Side-chain replacements in a minibinder against a DUF4189 protein

The starting design was a 94-residue minibinder, modelled with its second and third helices lying against a DUF4189 domain-containing protein from Gammaproteobacteria. All structures and binding outcomes described here were computational estimates, and none was measured.

Target sequence: MVELPGGVCLPPDHQNSPLNNLPSASPPPPVWATRWGAIASDGNGVFGIVNDMPSKRKAQNAAIAACKSQGGGGCIVKREYYNQCAAVVLSETRSAYANAPTKEEALEIGKQDCAATNTGECWVHYSGCSMPVRVN

Starting binder: NRKRELLELIFERFQEFYERVKDNVSESDRQNMRTLLRFMQRALESGDFSEETLQRLFVDFEPFYEEFGDDDDDEGAQEMIQEIYELFLELLSQ

The two are predicted to dock like this:
């Protein structure tokens, strides 16, 4: 059974032409679902990082849980982001958090931020993305 | 074309909005705003005004409309984000 304009439900052959089987004149507009990520930390080098979560709250809660499962004490959310990429660049004394459209840009920003605030070595701890998903 | 004109205007208004609110929002919000600006800039530079891209930009914008669109504490920011929302609706109707 197919439904047609006017609310009539009829057999496929009722309007009985290729017009009744017309492909859609245009595809529907894309529908995107937002995907969240979050970074939690205990301030002592333990991190919980999640991506691709359907909501801010789910991302925050999952990041805290991941941080605790890694042995973190007093884990709190440091960053939440959506539909983009993130990087964490560390030094002996600081954590640099960066976000950008791509991982490469987030890494560049994080490395520059770490280098600008530290005299010692900086290293990449994490990079990853939460990108929106098309649901139609 | 009209899509480019509208997205350029949205970009400019969102930059003004960012400058207005940046000192009163979280670092996460600032970074999310900067990333949206970069996505809009990329669409303008590449000339990608496909439905896929424009709908994506709108979805990235929606959380700011939800947060600031009825913000009684900053009526200026509220008015700015409401204007940007209407410009997006016009853009998507093209």
């Amino acid at each position: 059974m197919v439904e047609l304009p006017g609310g009539v439900c009829l057999p496929p052959d009722h309007q009985n032409s290729p017009l009744n089987n017309l492909p859609s004149a245009s595809p529907p507009p894309p529908v995107w679902a937002t995907r969240w990520g979050a970074i939690a930390s205990d301030g002592n080098g333990v991190f919980g990082i999640v991506n691709d979560m359907p909501s801010k709250r789910k991302a925050q809660n999952a990041a805290i849980a991941a941080c605790k499962s890694q042995g973190g004490g007093g884990c709190i959310v440091k960053r939440e982001y959506y539909n983009q990429c993130a990087a964490v660049v560390l030094s002996e004394t600081r954590s640099a958090y960066a976000n950008a459209p791509t991982k490469e840009e987030a890494l560049e920003i994080g490395k520059q931020d770490c280098a600008a605030t530290n005299t010692g070595e900086c290293w990449v701890h994490y990079s990853g993305c939460s990108m929106p998903v098309r649901v139609n | 074309n009209r899509k480019r004109e509208l997205l350029e205007l949205i970009f400019e208004r969102f930059q003004e909005f960012y400058e207005r609110v940046k000192d009163n929002v979280s670092e996460s919000d600032r970074q999310n705003m900067r990333t949206l600006l970069r996505f809009m800039q990329r669409a303008l530079e590449s000339g990608d005004f496909s439905e896929e891209t424009l709908q994506r930009l709108f979805v990235d914008f929606e959380p700011f409309y939800e947060e600031f669109g009825d913000d009684d504490d900053d009526e200026g920011a509220q008015e700015m984000i409401q204007e940007i929302y209407e410009l997006f609706l016009e853009l998507l109707s093209q």

Helix 2 ran from target strand residues R79 and E80, past Q84 and P101, to E105 on a target helix. Helix 3 lay along the target loop carrying P29, P30 and W32, and also reached target Y82 and N83. Each candidate carried one or two replacements in the binder and was compared with the incumbent, meaning the best design up to that point.

The first candidate combined S28T and R42Y in helix 2. S28 had rested against target E80 and hydrogen-bonded to its backbone, while R42 had formed a salt bridge with target E105. Predicted affinity decreased sharply, and the binder could not be placed with confidence. Threonine's extra methyl may have crowded the strand, and tyrosine lacks the charge for a salt bridge, but the two effects could not be separated.

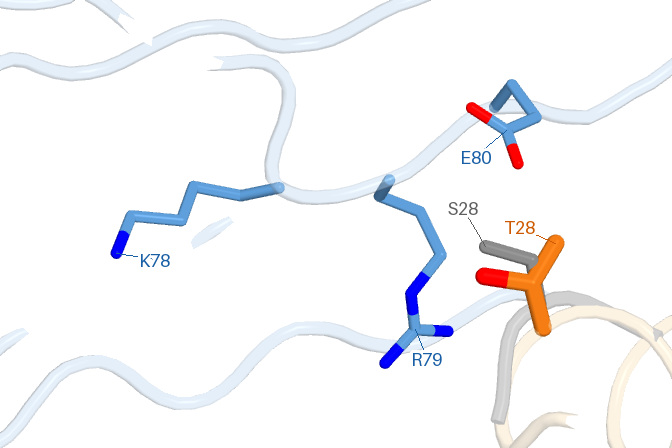
S28T beside target K78, R79 and E80, with the old side chain in gray, the new one in orange and target residues in blue. Here and below, any dashes link polar atoms that lie close in one sampled model; the text goes by what most predictions agree on, which may be fewer bonds.

S28Y put an aromatic ring in place of the same serine, the one bonded to the backbone of target E80. The result was a large decrease in predicted affinity. No reliable bound arrangement emerged, so the explanation is tentative: a serine must sit close to a backbone to bond with it, and that spacing probably left little room for tyrosine.

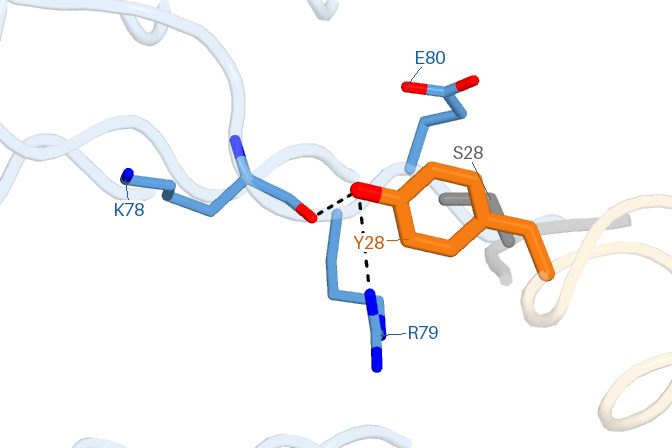
S28Y with target K78, R79 and E80.

Farther along helix 2, F39W enlarged a ring that had leaned on target P101. Predicted affinity fell steeply. The tryptophan kept that contact and also reached target M131, but the hydrogen bond from the backbone of binder E52 to target W32 disappeared. Accommodating the larger ring may have disturbed the seating of helix 3, at a cost the added contact did not repay.

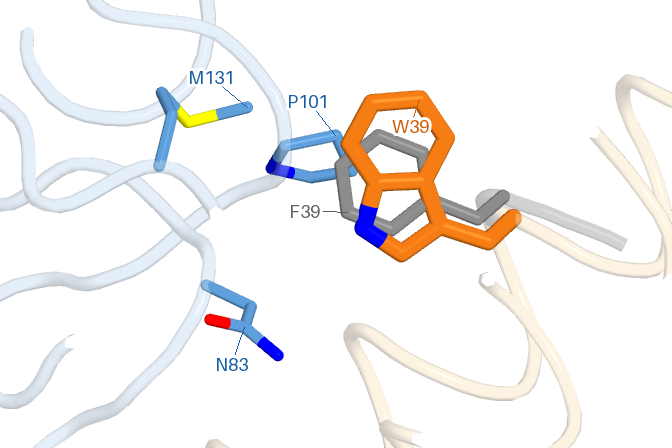
F39W among target N83, P101 and M131.

T35D replaced a helix 2 threonine that had hydrogen-bonded to target Q84 and nestled against it, A100 and P101. This candidate was predicted to bind far more weakly, and its position on the target was uncertain. Aspartate probably paid a penalty for bringing a charge into a partly nonpolar spot, and it also lacked threonine's methyl for packing.

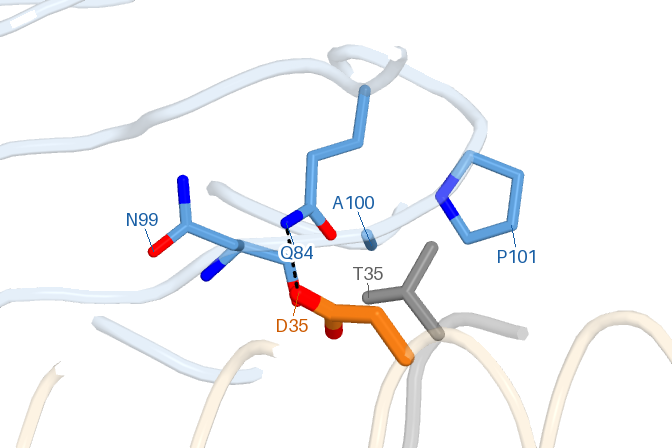
T35D with target Q84, N99, A100 and P101.

On helix 3, Q55L changed a glutamine that had lain across target P29 and P30. Predicted affinity decreased. Of the two prolines, leucine touched only P30, and binder E52 lost its backbone bond to target W32. A nonpolar side chain generally suits proline, but this shorter, branched one apparently had the wrong shape to cover the pair.

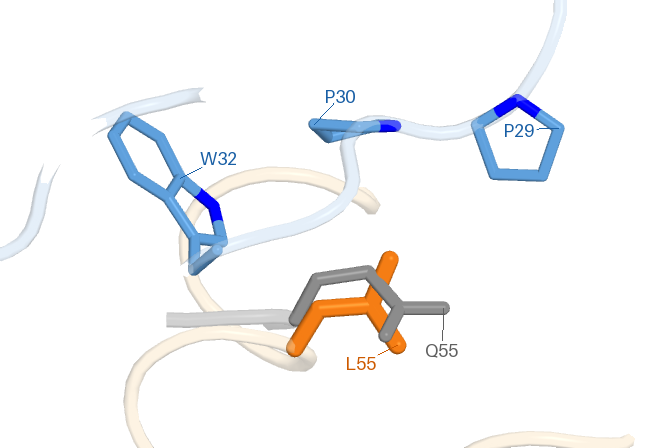
Q55L next to target P29, P30 and W32.

Another candidate paired S28Y, at the contact with target E80, with R56W. In helix 3, R56 had packed against target W32 and P132 and donated a hydrogen bond to the backbone of target N83. A large drop in predicted affinity followed, with no dependable model of the complex. Since S28Y had done much the same alone, this revealed little about tryptophan at position 56.

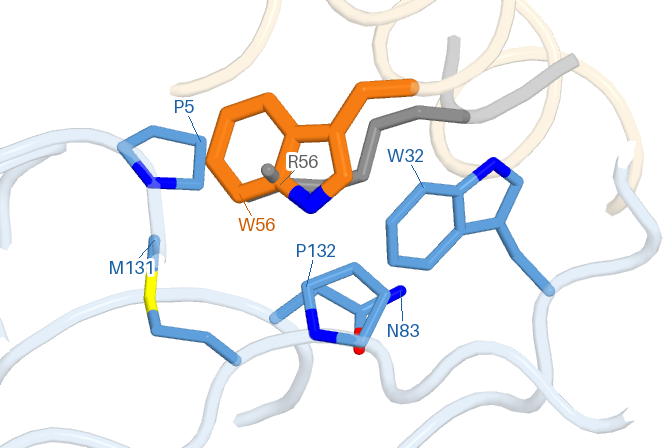
R56W with target P5, W32, N83, M131 and P132.

R42F exchanged the salt-bridge partner of target E105 for a neutral ring. Predicted affinity decreased greatly. The phenylalanine made no lasting contact with the target, and hydrogen bonds rearranged elsewhere. Binder Q31 moved from the backbone of target Y97 to that of N99, and binder N32 gained bonds to target N99 and the E80 backbone. Meanwhile, binder E52 and R56 lost their bonds to target W32 and N83, respectively. The salt bridge may therefore have helped hold the whole binder in register.

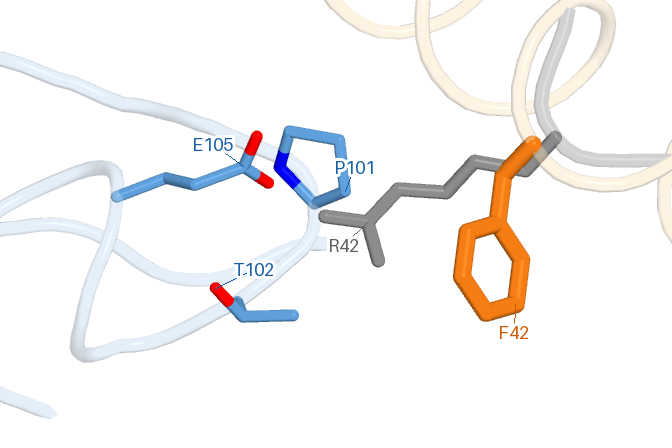
R42F near target P101, T102 and E105.

S28K and E52Y came together. S28 had bonded to the target E80 backbone, while E52 in helix 3 had rested on target W32 and bonded to it through its own backbone. Computed affinity was much lower, and no convincing placement was found. Lysine could have been too long for position 28, in keeping with the other enlargements there, although E52Y may have contributed.

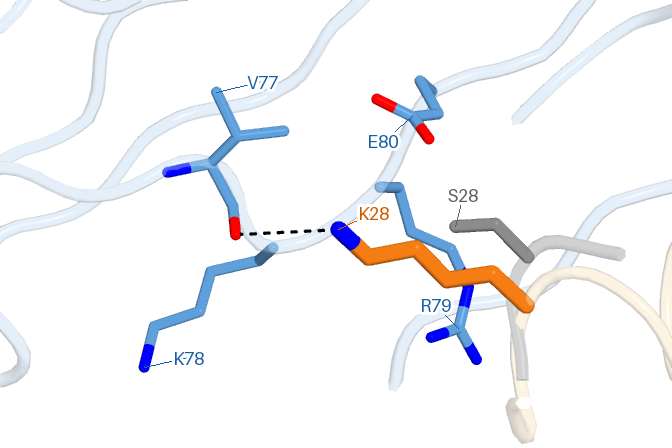
S28K alongside target V77, K78, R79 and E80.

E51I put a branched hydrocarbon where a helix 3 glutamate had touched target P30. Predicted affinity went down. Isoleucine still touched the same proline, so the contacts did not explain the loss.

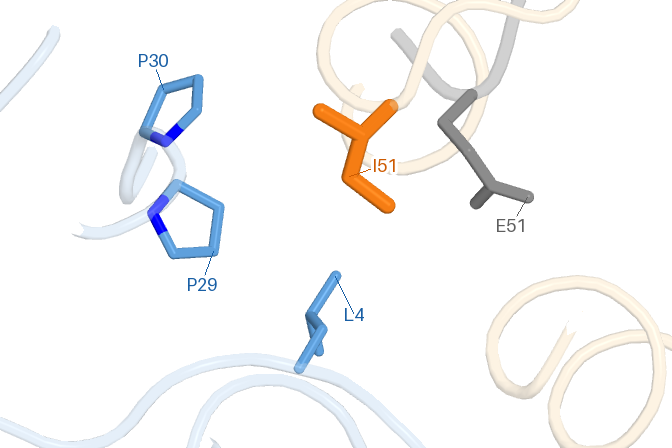
E51I with target L4, P29 and P30.

T35S and D60S trimmed a side chain on each contacting helix. T35 had engaged target Q84, A100 and P101, while D60 had hydrogen-bonded to target N83 and, through its backbone, to target Y82. Together they decreased predicted affinity substantially. The serines kept the bonds to target Q84 and N83, but S35 packed only against target A100, and position 60 lost its bond to target Y82.

Elsewhere, binder N32 gained contacts with target E80 and Y81, and binder Q55 with target W32. Binder Q31 stopped packing against target N99, and binder E52 and R56 lost their hydrogen bonds to the target. The smaller side chains seem to have let the interface settle differently, though neither could be blamed alone.

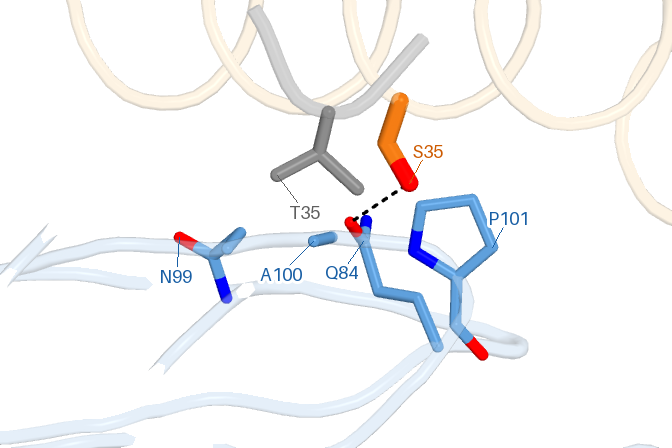
T35S with target Q84, N99, A100 and P101.

Q31L removed a helix 2 amide that had bonded to the backbone of target Y97 and lain against target N99. Predicted affinity dropped a long way, and the binding geometry was left unresolved. Leucine may have pressed branched, nonpolar bulk against a polar stretch of strand without being able to hydrogen-bond to it.

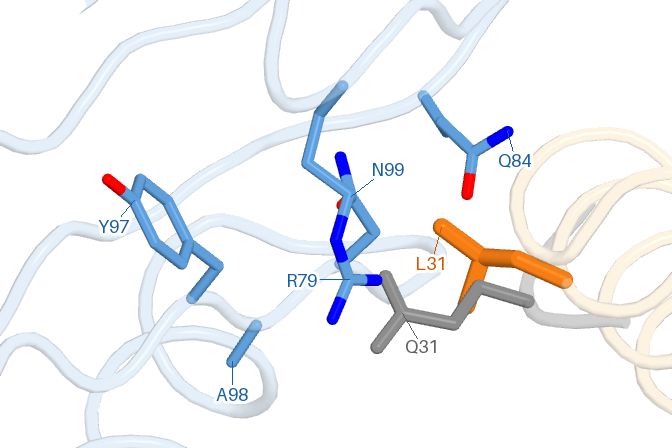
Q31L among target R79, Q84, Y97, A98 and N99.

T35W and F39Y altered neighbours on helix 2 that had both touched target P101, with T35 also meeting target Q84 and A100. There was a decrease in predicted affinity, so the starting design remained the incumbent. W35 kept the threonine's packing partners and bonded to the target N99 backbone, while Y39 stayed on target P101 and took over the bond to target Q84.

The binder also shifted. Its N32, P63 and E67 gained contacts with target N99, W36 and K56, respectively, the last a salt bridge. Its Q31 and N32 lost their bonds to target Y97 and Q84, and its R38 no longer packed against target P101. The larger pair apparently fitted only by moving the binder to a less favorable position.

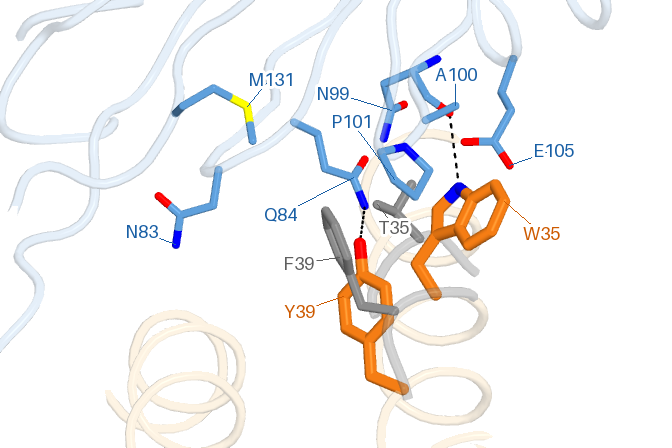
T35W and F39Y with target N83, Q84, N99, A100, P101, E105 and M131.

V59N introduced an amide where a helix 3 valine had sat against target W32. Predicted affinity increased, and this candidate became the incumbent. Asparagine preserved the tryptophan contact and added a hydrogen bond to target T34. The gain plausibly came from reaching a nearby polar partner without giving up the packing.

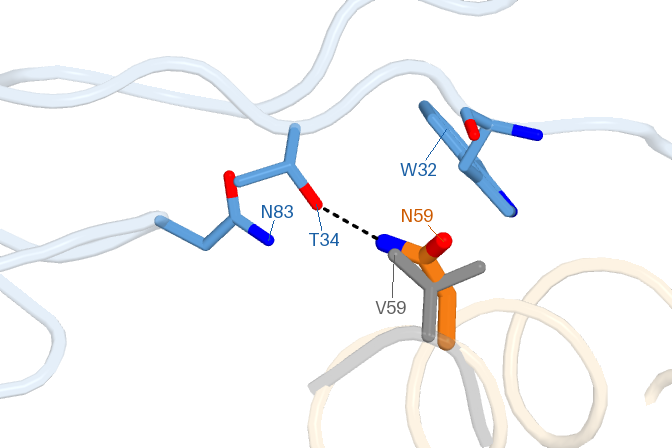
V59N beside target W32, T34 and N83.

With N59 in place, Q55Y replaced the glutamine lying over target P29 and P30. Predicted affinity rose, and the tyrosine was carried forward. It covered both prolines, although binder E51 lost a contact with target P29 that it had made in the incumbent. Aromatic faces stack well against proline rings, which could explain why tyrosine helped where leucine, reaching only one, had not.

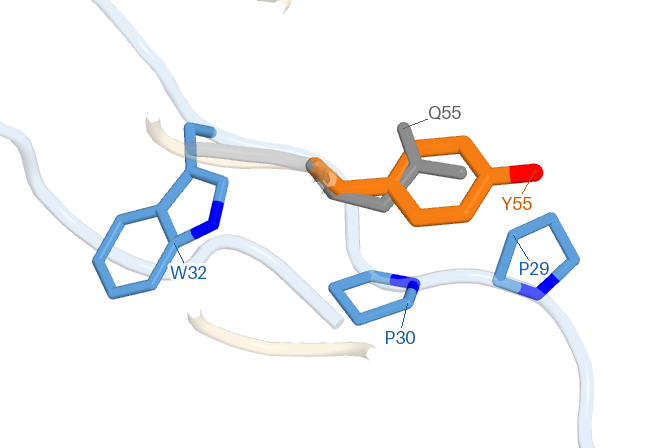
Q55Y next to target P29, P30 and W32.

Q31G was then combined with N59V, a return to the original valine. In the incumbent, Q31 had rested on target N99 without its earlier bond to target Y97, and N59 had touched target W32 and bonded to target T34. The pair increased predicted affinity and gave a new incumbent. G31 only grazed target Q84, and V59 kept the packing on target W32 but lost the hydrogen bond.

These contacts offered no direct explanation for the gain. Because asparagine had earlier outperformed valine, Q31G was the likelier contributor, perhaps by relieving crowding against the strand. It was never tested alone, however, so the credit belonged to the pair.

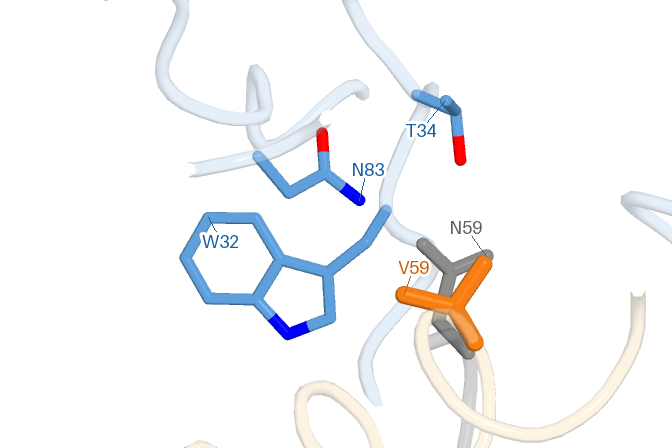
N59V beside target W32, T34 and N83.

R56I shortened the arginine that had lain against target W32 and P132 and bonded to the target N83 backbone. Predicted affinity decreased, and the incumbent stayed. Isoleucine retained the packing but could not make the bond. Binder E52 also lost its backbone bond to target W32 and a salt bridge it had by then formed with target R134, and binder R38 lost its bond to the target N99 backbone. Arginine seemed to do two jobs here, packing with its stem and anchoring with its tip.

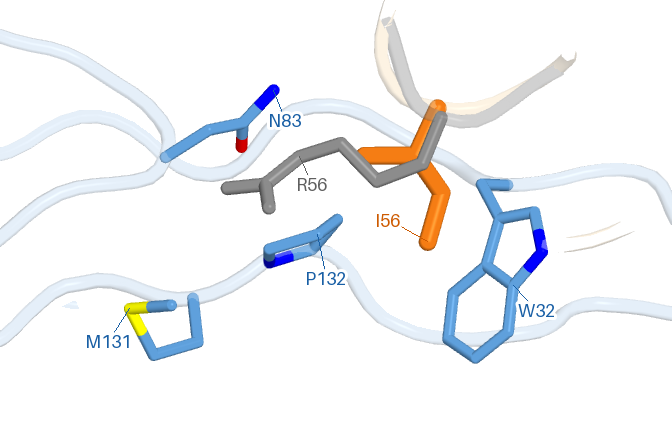
R56I with target W32, N83, M131 and P132.

The best design overall was the one produced by Q31G and N59V. With position 59 back to valine, it differed from the start only by Q31G and Q55Y. Its predicted affinity was far higher than that of the starting design, and its interface was modelled with confidence.

Final binder: NRKRELLELIFERFQEFYERVKDNVSESDRGNMRTLLRFMQRALESGDFSEETLYRLFVDFEPFYEEFGDDDDDEGAQEMIQEIYELFLELLSQ

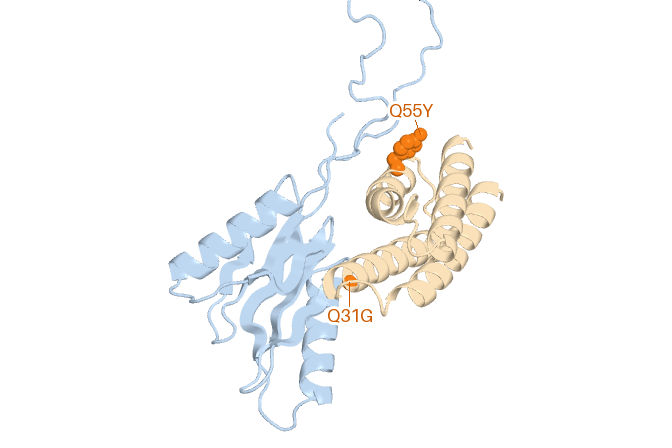
The whole final complex, with the target in pale blue, the binder in pale orange and the side chains that differ from the start as orange spheres.

On helix 2, the predictions favored compact polar residues facing the target's strands: S28 at the target E80 backbone, and N32 and T35 at target Q84. Beyond them, binder F39 and R38 lay on target P101, and R42 supplied a positive charge for target E105. N32 and R38 were never replaced, so their value was inferred from contacts alone. Position 31 needed no side chain in the best design.

On helix 3, they favored an aromatic residue at 55 over target P29 and P30, glutamate over isoleucine at 51, and an arginine at 56 that could both pack and reach the target N83 backbone. Binder E52, R56 and V59 gathered around target W32, with asparagine also workable at 59, while binder D60 held target Y82 and N83. The predictions went against added bulk at 28, leucine at 31 or 55, aspartate at 35, tryptophan at 39, and nonpolar substitutes for the arginines at 42 and 56. Several candidates with lower predicted affinity lost the bond from the binder E52 backbone to target W32 after a replacement elsewhere, making it a useful contact to check in any new design.